# Side-chain changes in a nanobody against a HicB-like antitoxin

The target was a bacterial protein containing a HicB-like antitoxin domain.

Target sequence: MPSSYSYSVILEPQEGGGFTVLVPALPEVVTEGDTEQEALANAEEAIRAVLAYRRDQGRAPPSDAHPEIRYVTVAA

Starting nanobody (VHH): EVQLVESGGGLVQPGRSLTLSCAASGFTSSPDQGGWYRQAPGKQRELVAAIFRSSTYYADSVKGRFTISRDNAKNSIYLQMNSLRPEDTALYYCAAYSSEKDGIYWGQGTQVTVSS

Structure prediction before any mutation:
Amino acid sequence: MPSSYSYSVILEPQEGGGFTVLVPALPEVVTEGDTEQEALANAEEAIRAVLAYRRDQGRAPPSDAHPEIRYVTVAA
Amino acid sequence: EVQLVESGGGLVQPGRSLTLSCAASGFTSSPDQGGWYRQAPGKQRELVAAIFRSSTYYADSVKGRFTISRDNAKNSIYLQMNSLRPEDTALYYCAAYSSEKDGIYWGQGTQVTVSS
């Protein structure tokens, strides 16, 4: 069994400062932080919470989603 | 010791509303992650909604109908369920994660039955 799991996270800036954290592989993760460091620390705890919920239901941790960022330009 | 107590379930007609409450006690601080799960007979327990601070998540089947909220002063999490459907019938559980124990605490559940 692996000793750790890694998941891609997306930090969305909030109005007024801070970040909302999105985890594509675990869409039920909800967390935020006042700084990037706090947001990532809270994300670790939130990911552990979601994995624990899934484990209680007999679900294995998923593979990372490996999201890709692209730009699409549209006419104004 | 940590305890989660759900309330507010009942029998209601389709299209009606219910509010579920979850009172938490025994935490050394407010729960970091809180959520509502449900389990219908013969089905697996599924996540309905989750909350951390202002961030929320909803299962697709309940988006726009259910709202999760939190009252830190009462150490409570609520689920407002509007426009209830027969398929929302389930035993609803409050859940919280403990980082110290690396595990989940569950309430006993409150039954919601939507039937004409």

The site combined a loop and strand, target P27 to D34, with a helix running through target E38 to Q57. It offered acidic side chains such as E32, D34 and E45, a largely nonpolar patch around A49, A52 and Y53, and the basic R48 and R55. Numbering is sequential along each chain and follows no antibody scheme.

All structures and effects of sequence changes were inferred from computational predictions, and none was measured. Each mutant was built on and compared with the reference, the best design up to that point.

## CDR1 position 33 and the surrounding CDR contacts

Mutant 1 combined Q33A, Y57Q and I104L, and its predicted affinity was lower than that of the starting design. Binder Q33 had hydrogen-bonded to the backbone of target V30 and rested against A46 and A49. Binder Y57 had covered target P27, E28 and V30, while binder I104 lay on target A52 and Y53. The mutant could not be placed reliably, and no single change could be blamed.

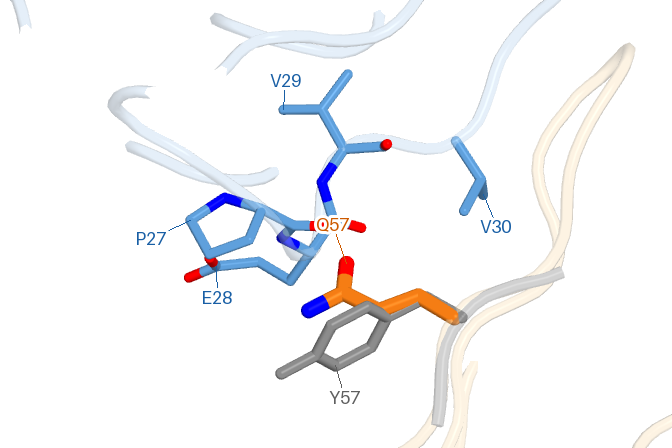
Y57Q overlaid on the earlier pose near target P27, E28 and V30, with the old side chain gray, the new one orange and target residues blue. Dashes in these pictures mark polar contacts in a single prediction; the description keeps to bonds found in a majority of the models.

Mutant 2 carried Q33V alone, which was computed to be unfavorable. Valine is shorter than glutamine and has no amide to offer the backbone of target V30. Losing that reach and polarity was a plausible cause, although there was no dependable model of the complex to confirm it.

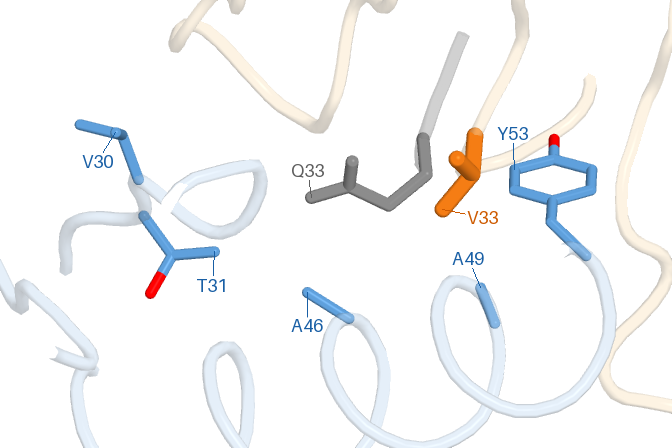
Q33V beside target V30, A46, A49 and Y53.

In mutant 3, Y57R, S99E and D102G together were expected to hurt. Binder S99 had sat against target E45, so a glutamate there risked repulsion. Glycine could not keep the salt bridge from binder D102 to target R48, and arginine replaced the aromatic ring lying on the target loop. Any of these could have mattered, as the mutant's binding mode was unresolved.

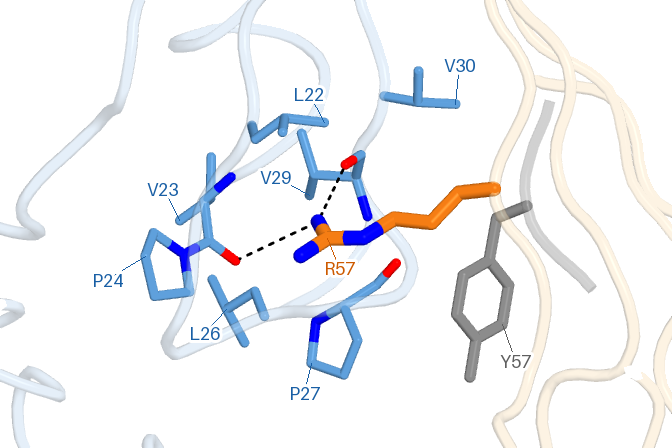
Y57R with target P24, L26, P27 and V30.

Predicted affinity was also lower for mutant 4, made of R53D, Y57H and Y97E. Binder R53 had formed salt bridges with target D34 and E38, which an aspartate would probably repel. Binder Y97 had hydrogen-bonded to target R48 and leaned on A49, and its ring was now gone, while the ring at binder position 57 was smaller. No convincing complex emerged, and the starting design remained the reference.

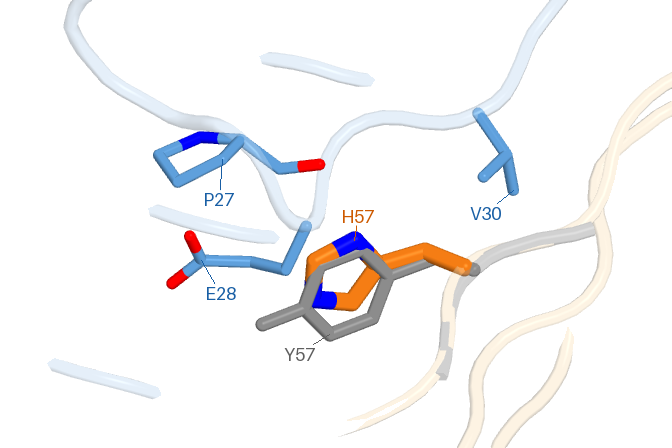
Y57H superimposed on the earlier pose, next to target P27, E28 and V30.

## CDR1 and the CDR2 edge along the acidic strand

Mutant 5 introduced S30T, G34V and S54R, a set computed to be strongly favorable. Binder S54 had hydrogen-bonded to target E32, whereas arginine lay along E32 and formed salt bridges with it and D34. Binder V34 grazed target Y53, where glycine had made no lasting contact, and position 30 had no stable partner before or after.

Elsewhere, binder Q33 gained packing and a hydrogen bond with target Y53, binder F52 left target V30 and met E45, and binder Y57 lost target P27. The gain could not be assigned to any one change. All three were carried forward in the new reference.

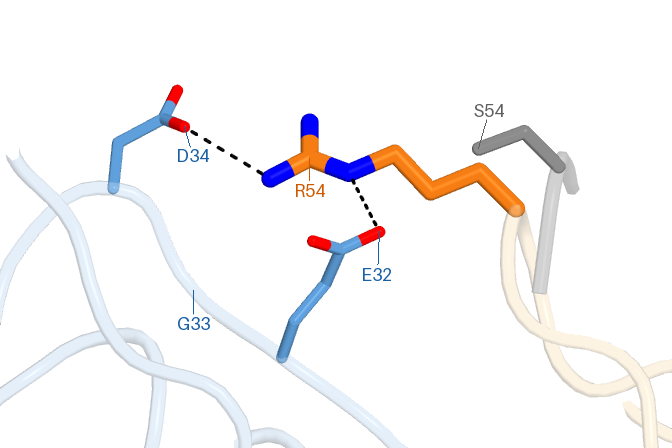
S54R near target E32, G33 and D34, with the old binder laid onto the new pose.

## CDR3 on the helix and CDR2 beside the loop

Mutant 6, D102E, had much lower predicted affinity. In this reference, binder D102 held target R55 through a salt bridge and a backbone hydrogen bond. Glutamate kept the charge but found no steady partner, suggesting that side-chain length mattered too. Binder Y97 gained contact with target Y53, while binder Q33 lost its hydrogen bond to that residue.

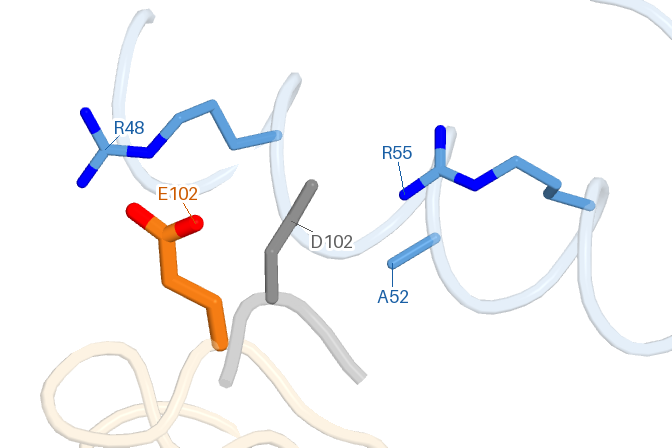
D102E with target R48, A52 and R55.

T56L, in mutant 7, was expected to hurt considerably. Binder T56 had only brushed target V30, and the leucine variant had no reliable placement. So faint a contact did not explain so large an effect. Threonine may have supported the shape of CDR2, since β-branched residues suit an extended backbone.

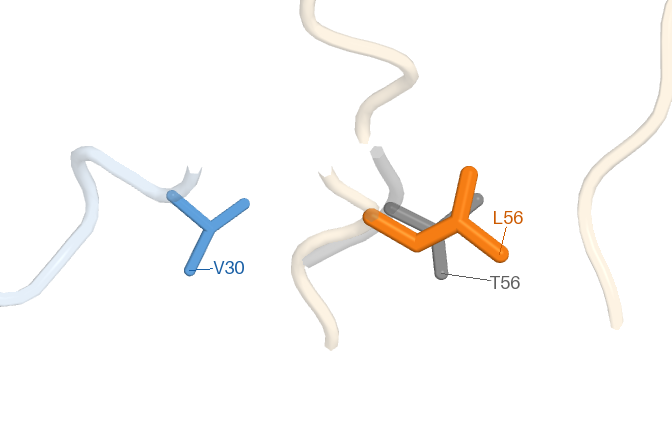
T56L laid onto the earlier pose beside target V30.

Mutant 8 isolated I104L, which was computed to be strongly unfavorable. Isoleucine had fitted against target A52, Y53 and D56, and leucine kept Y53 and D56 but missed A52. Hydrogen bonds also disappeared between binder Q33 and target Y53, binder R45 and target Q57, and binder D102 and target R55. Moving a methyl branch apparently disturbed the fit along the end of the helix.

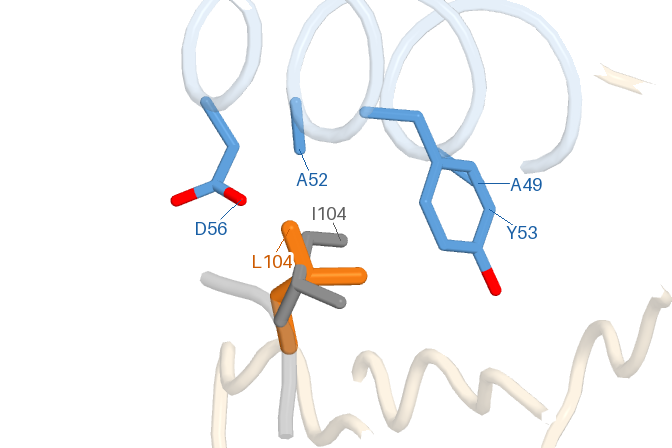
I104L against target A49, A52, Y53 and D56.

## CDR1 facing the helix

Mutant 9 grouped Q33A, V34T and I104L, and predicted affinity was far lower. All three original side chains had touched target Y53, though V34 only lightly, so the changes converged on one patch. The prediction settled on no trustworthy arrangement. I104L had already been costly alone, leaving the effects of the other two changes unknown.

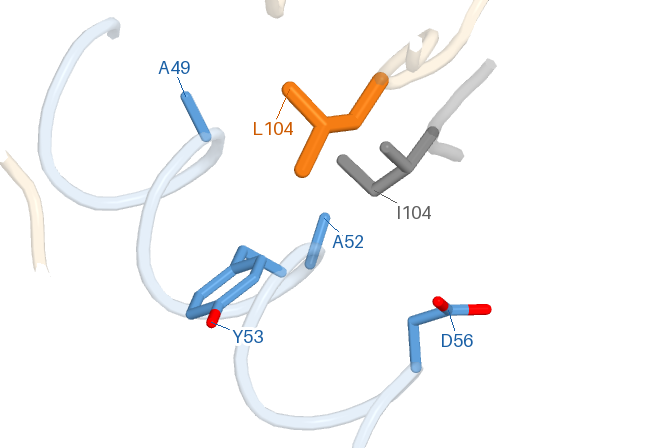
The I104L change of mutant 9, with target A49, A52, Y53 and D56.

Mutant 10, Q33Y, was expected to hurt a great deal. Glutamine had contacted target A49 and Y53 and hydrogen-bonded to the latter, while tyrosine lay against A49 and V50 without that bond. Binder S55 picked up target T31 and the backbone of E32, but these additions and the larger ring seemed a poor exchange for the glutamine's interactions.

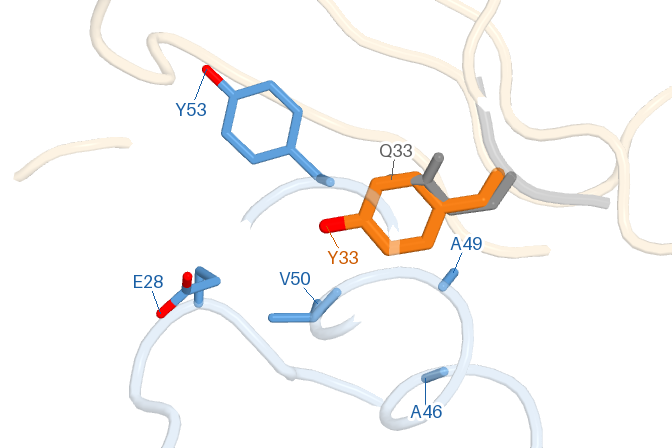
Q33Y among target A46, A49, V50 and Y53.

The combination of Q33R, V34Y and D102T in mutant 11 was computed to be highly unfavorable. Binder R33 formed a salt bridge with target E45 and hydrogen bonds to T31 and the backbones of V30 and N42. However, binder Y34 and T102 had no persistent contacts, so the link from position 102 to target R55 was gone. The nanobody also shifted, its F52 leaving target N42, E45 and A46 for V30 and E32. A well-connected arginine was evidently no guarantee of a better interface overall.

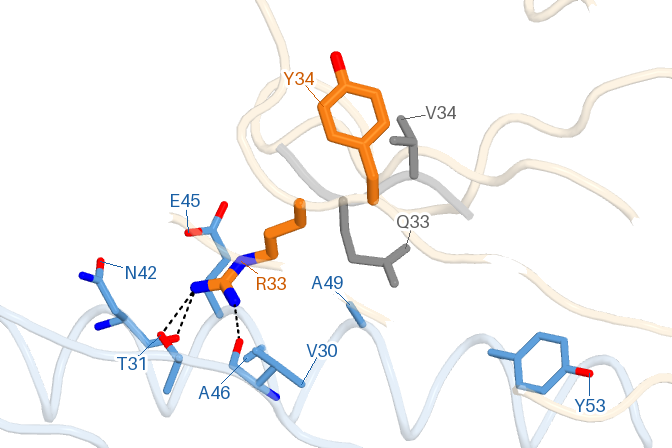
Q33R and V34Y with target V30, T31, N42, E45 and Y53.

Mutant 12 carried D32N, and its predicted affinity was higher. Binder D32 had no steady contact in the reference, but in the starting design it had been close to the like-charged target E45. Asparagine just reached E45, and binder S55 gained packing on target T31. Removing a negative charge near an acidic surface was the likely benefit, and this mutant became the reference.

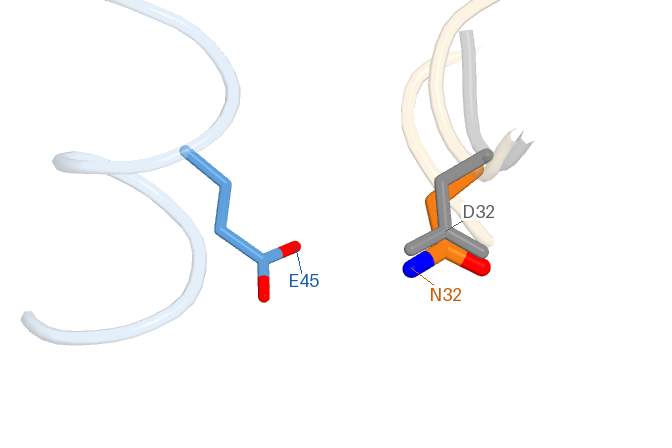
D32N next to target E45.

## Polar contacts across the CDRs

Mutant 13, D102N, was computed to be very unfavorable. In the updated reference, binder D102 formed a salt bridge with target R48 and a backbone hydrogen bond with R55. Asparagine is similar in size but neutral, and it yielded no credible binding geometry. Taken with D102E, this suggested that the position needed both a negative charge and a short side chain.

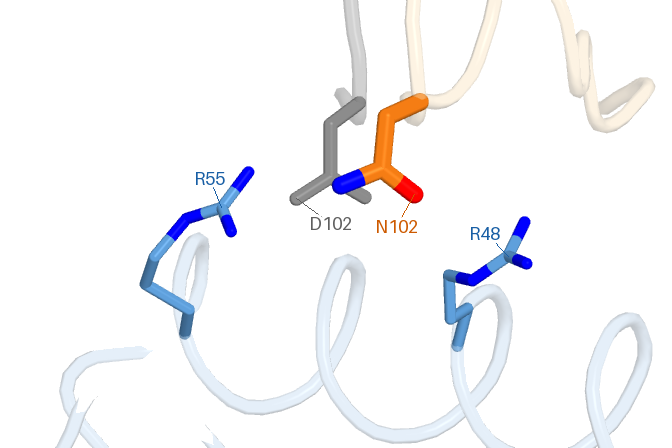
D102N with target R48 and R55.

With Q33L, mutant 14 had much lower predicted affinity. Binder Q33 now hydrogen-bonded to target E45 and lay against E45 and A49. Leucine retained only A49, and binder S55 lost its packing on target T31. Because leucine has roughly the bulk of glutamine, the result pointed to a role for the polar amide.

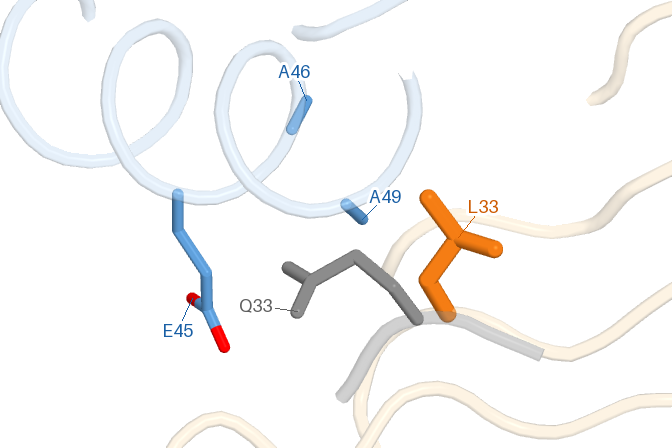
Q33L near target E45, A46 and A49.

Mutant 15, the reversion R54S, left predicted affinity about the same. The arginine's salt bridge to target D34 gave way to a serine hydrogen bond with E32, while binder S55 lost contact with target T31 and E32. Arginine thus appeared dispensable in this background. That hinted that G34V or S30T had contributed to the gain in mutant 5, though neither was tested alone. The reference kept R54.

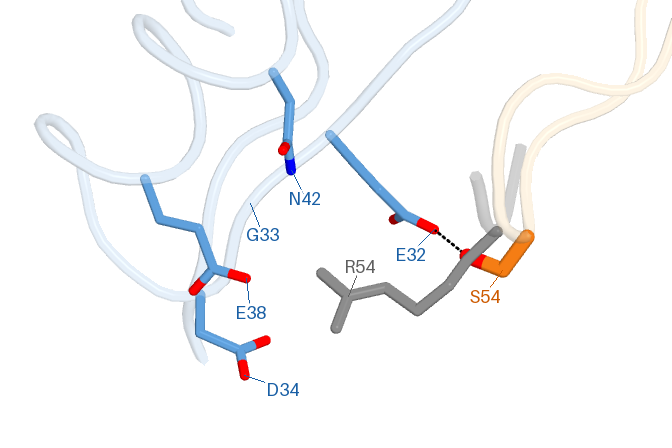
R54S with target E32, D34, E38 and N42.

In mutant 16, N32P was computed to be roughly neutral. Proline rested on target E45, which asparagine had only skimmed. The similar showing of two such different uncharged residues fitted the idea that losing the aspartate's charge was what had counted. N32 was retained.

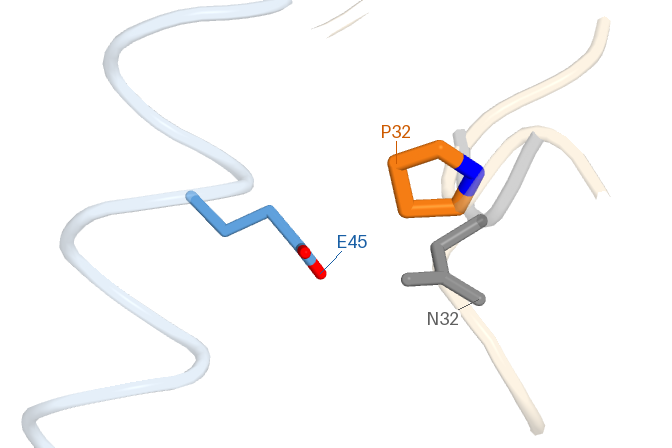
N32P beside target E45.

## The whole interface

The best design was mutant 12, which carried S30T, D32N, G34V and S54R. Its predicted affinity was much higher than that of the start, and its interface was modelled with confidence.

Final sequence: EVQLVESGGGLVQPGRSLTLSCAASGFTSTPNQVGWYRQAPGKQRELVAAIFRRSTYYADSVKGRFTISRDNAKNSIYLQMNSLRPEDTALYYCAAYSSEKDGIYWGQGTQVTVSS

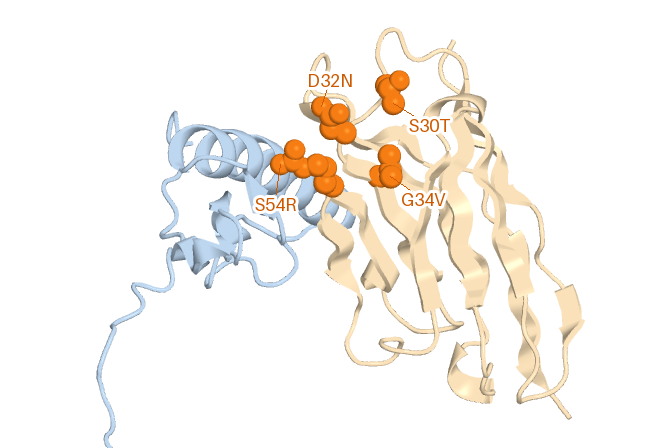
The final complex, with the target pale blue, the binder pale orange and side chains that differ from the start shown as orange spheres.

The predictions favored a closely fitted set of binder side chains along the target helix. These were glutamine at 33 to pack and hydrogen-bond near target E45 and A49, a short acidic aspartate at 102 by target R48 and R55, and isoleucine at 104 against target A52, Y53 and D56. They also favored an uncharged residue at binder position 32 and threonine over leucine at 56. Position 54 accepted arginine or serine, and T30 and V34 were supported only as part of a group.

Binder aromatics supplied much of the remaining modelled contact, with F52 and Y57 on the target loop and Y37, Y97 and W106 on the helix, while binder R53 paired with target E45. None of these was changed alone, so their individual importance remained uncertain. The predictions argued against an acidic binder residue near target E45, against nonpolar or aromatic replacements for Q33, and against even conservative changes at D102 and I104.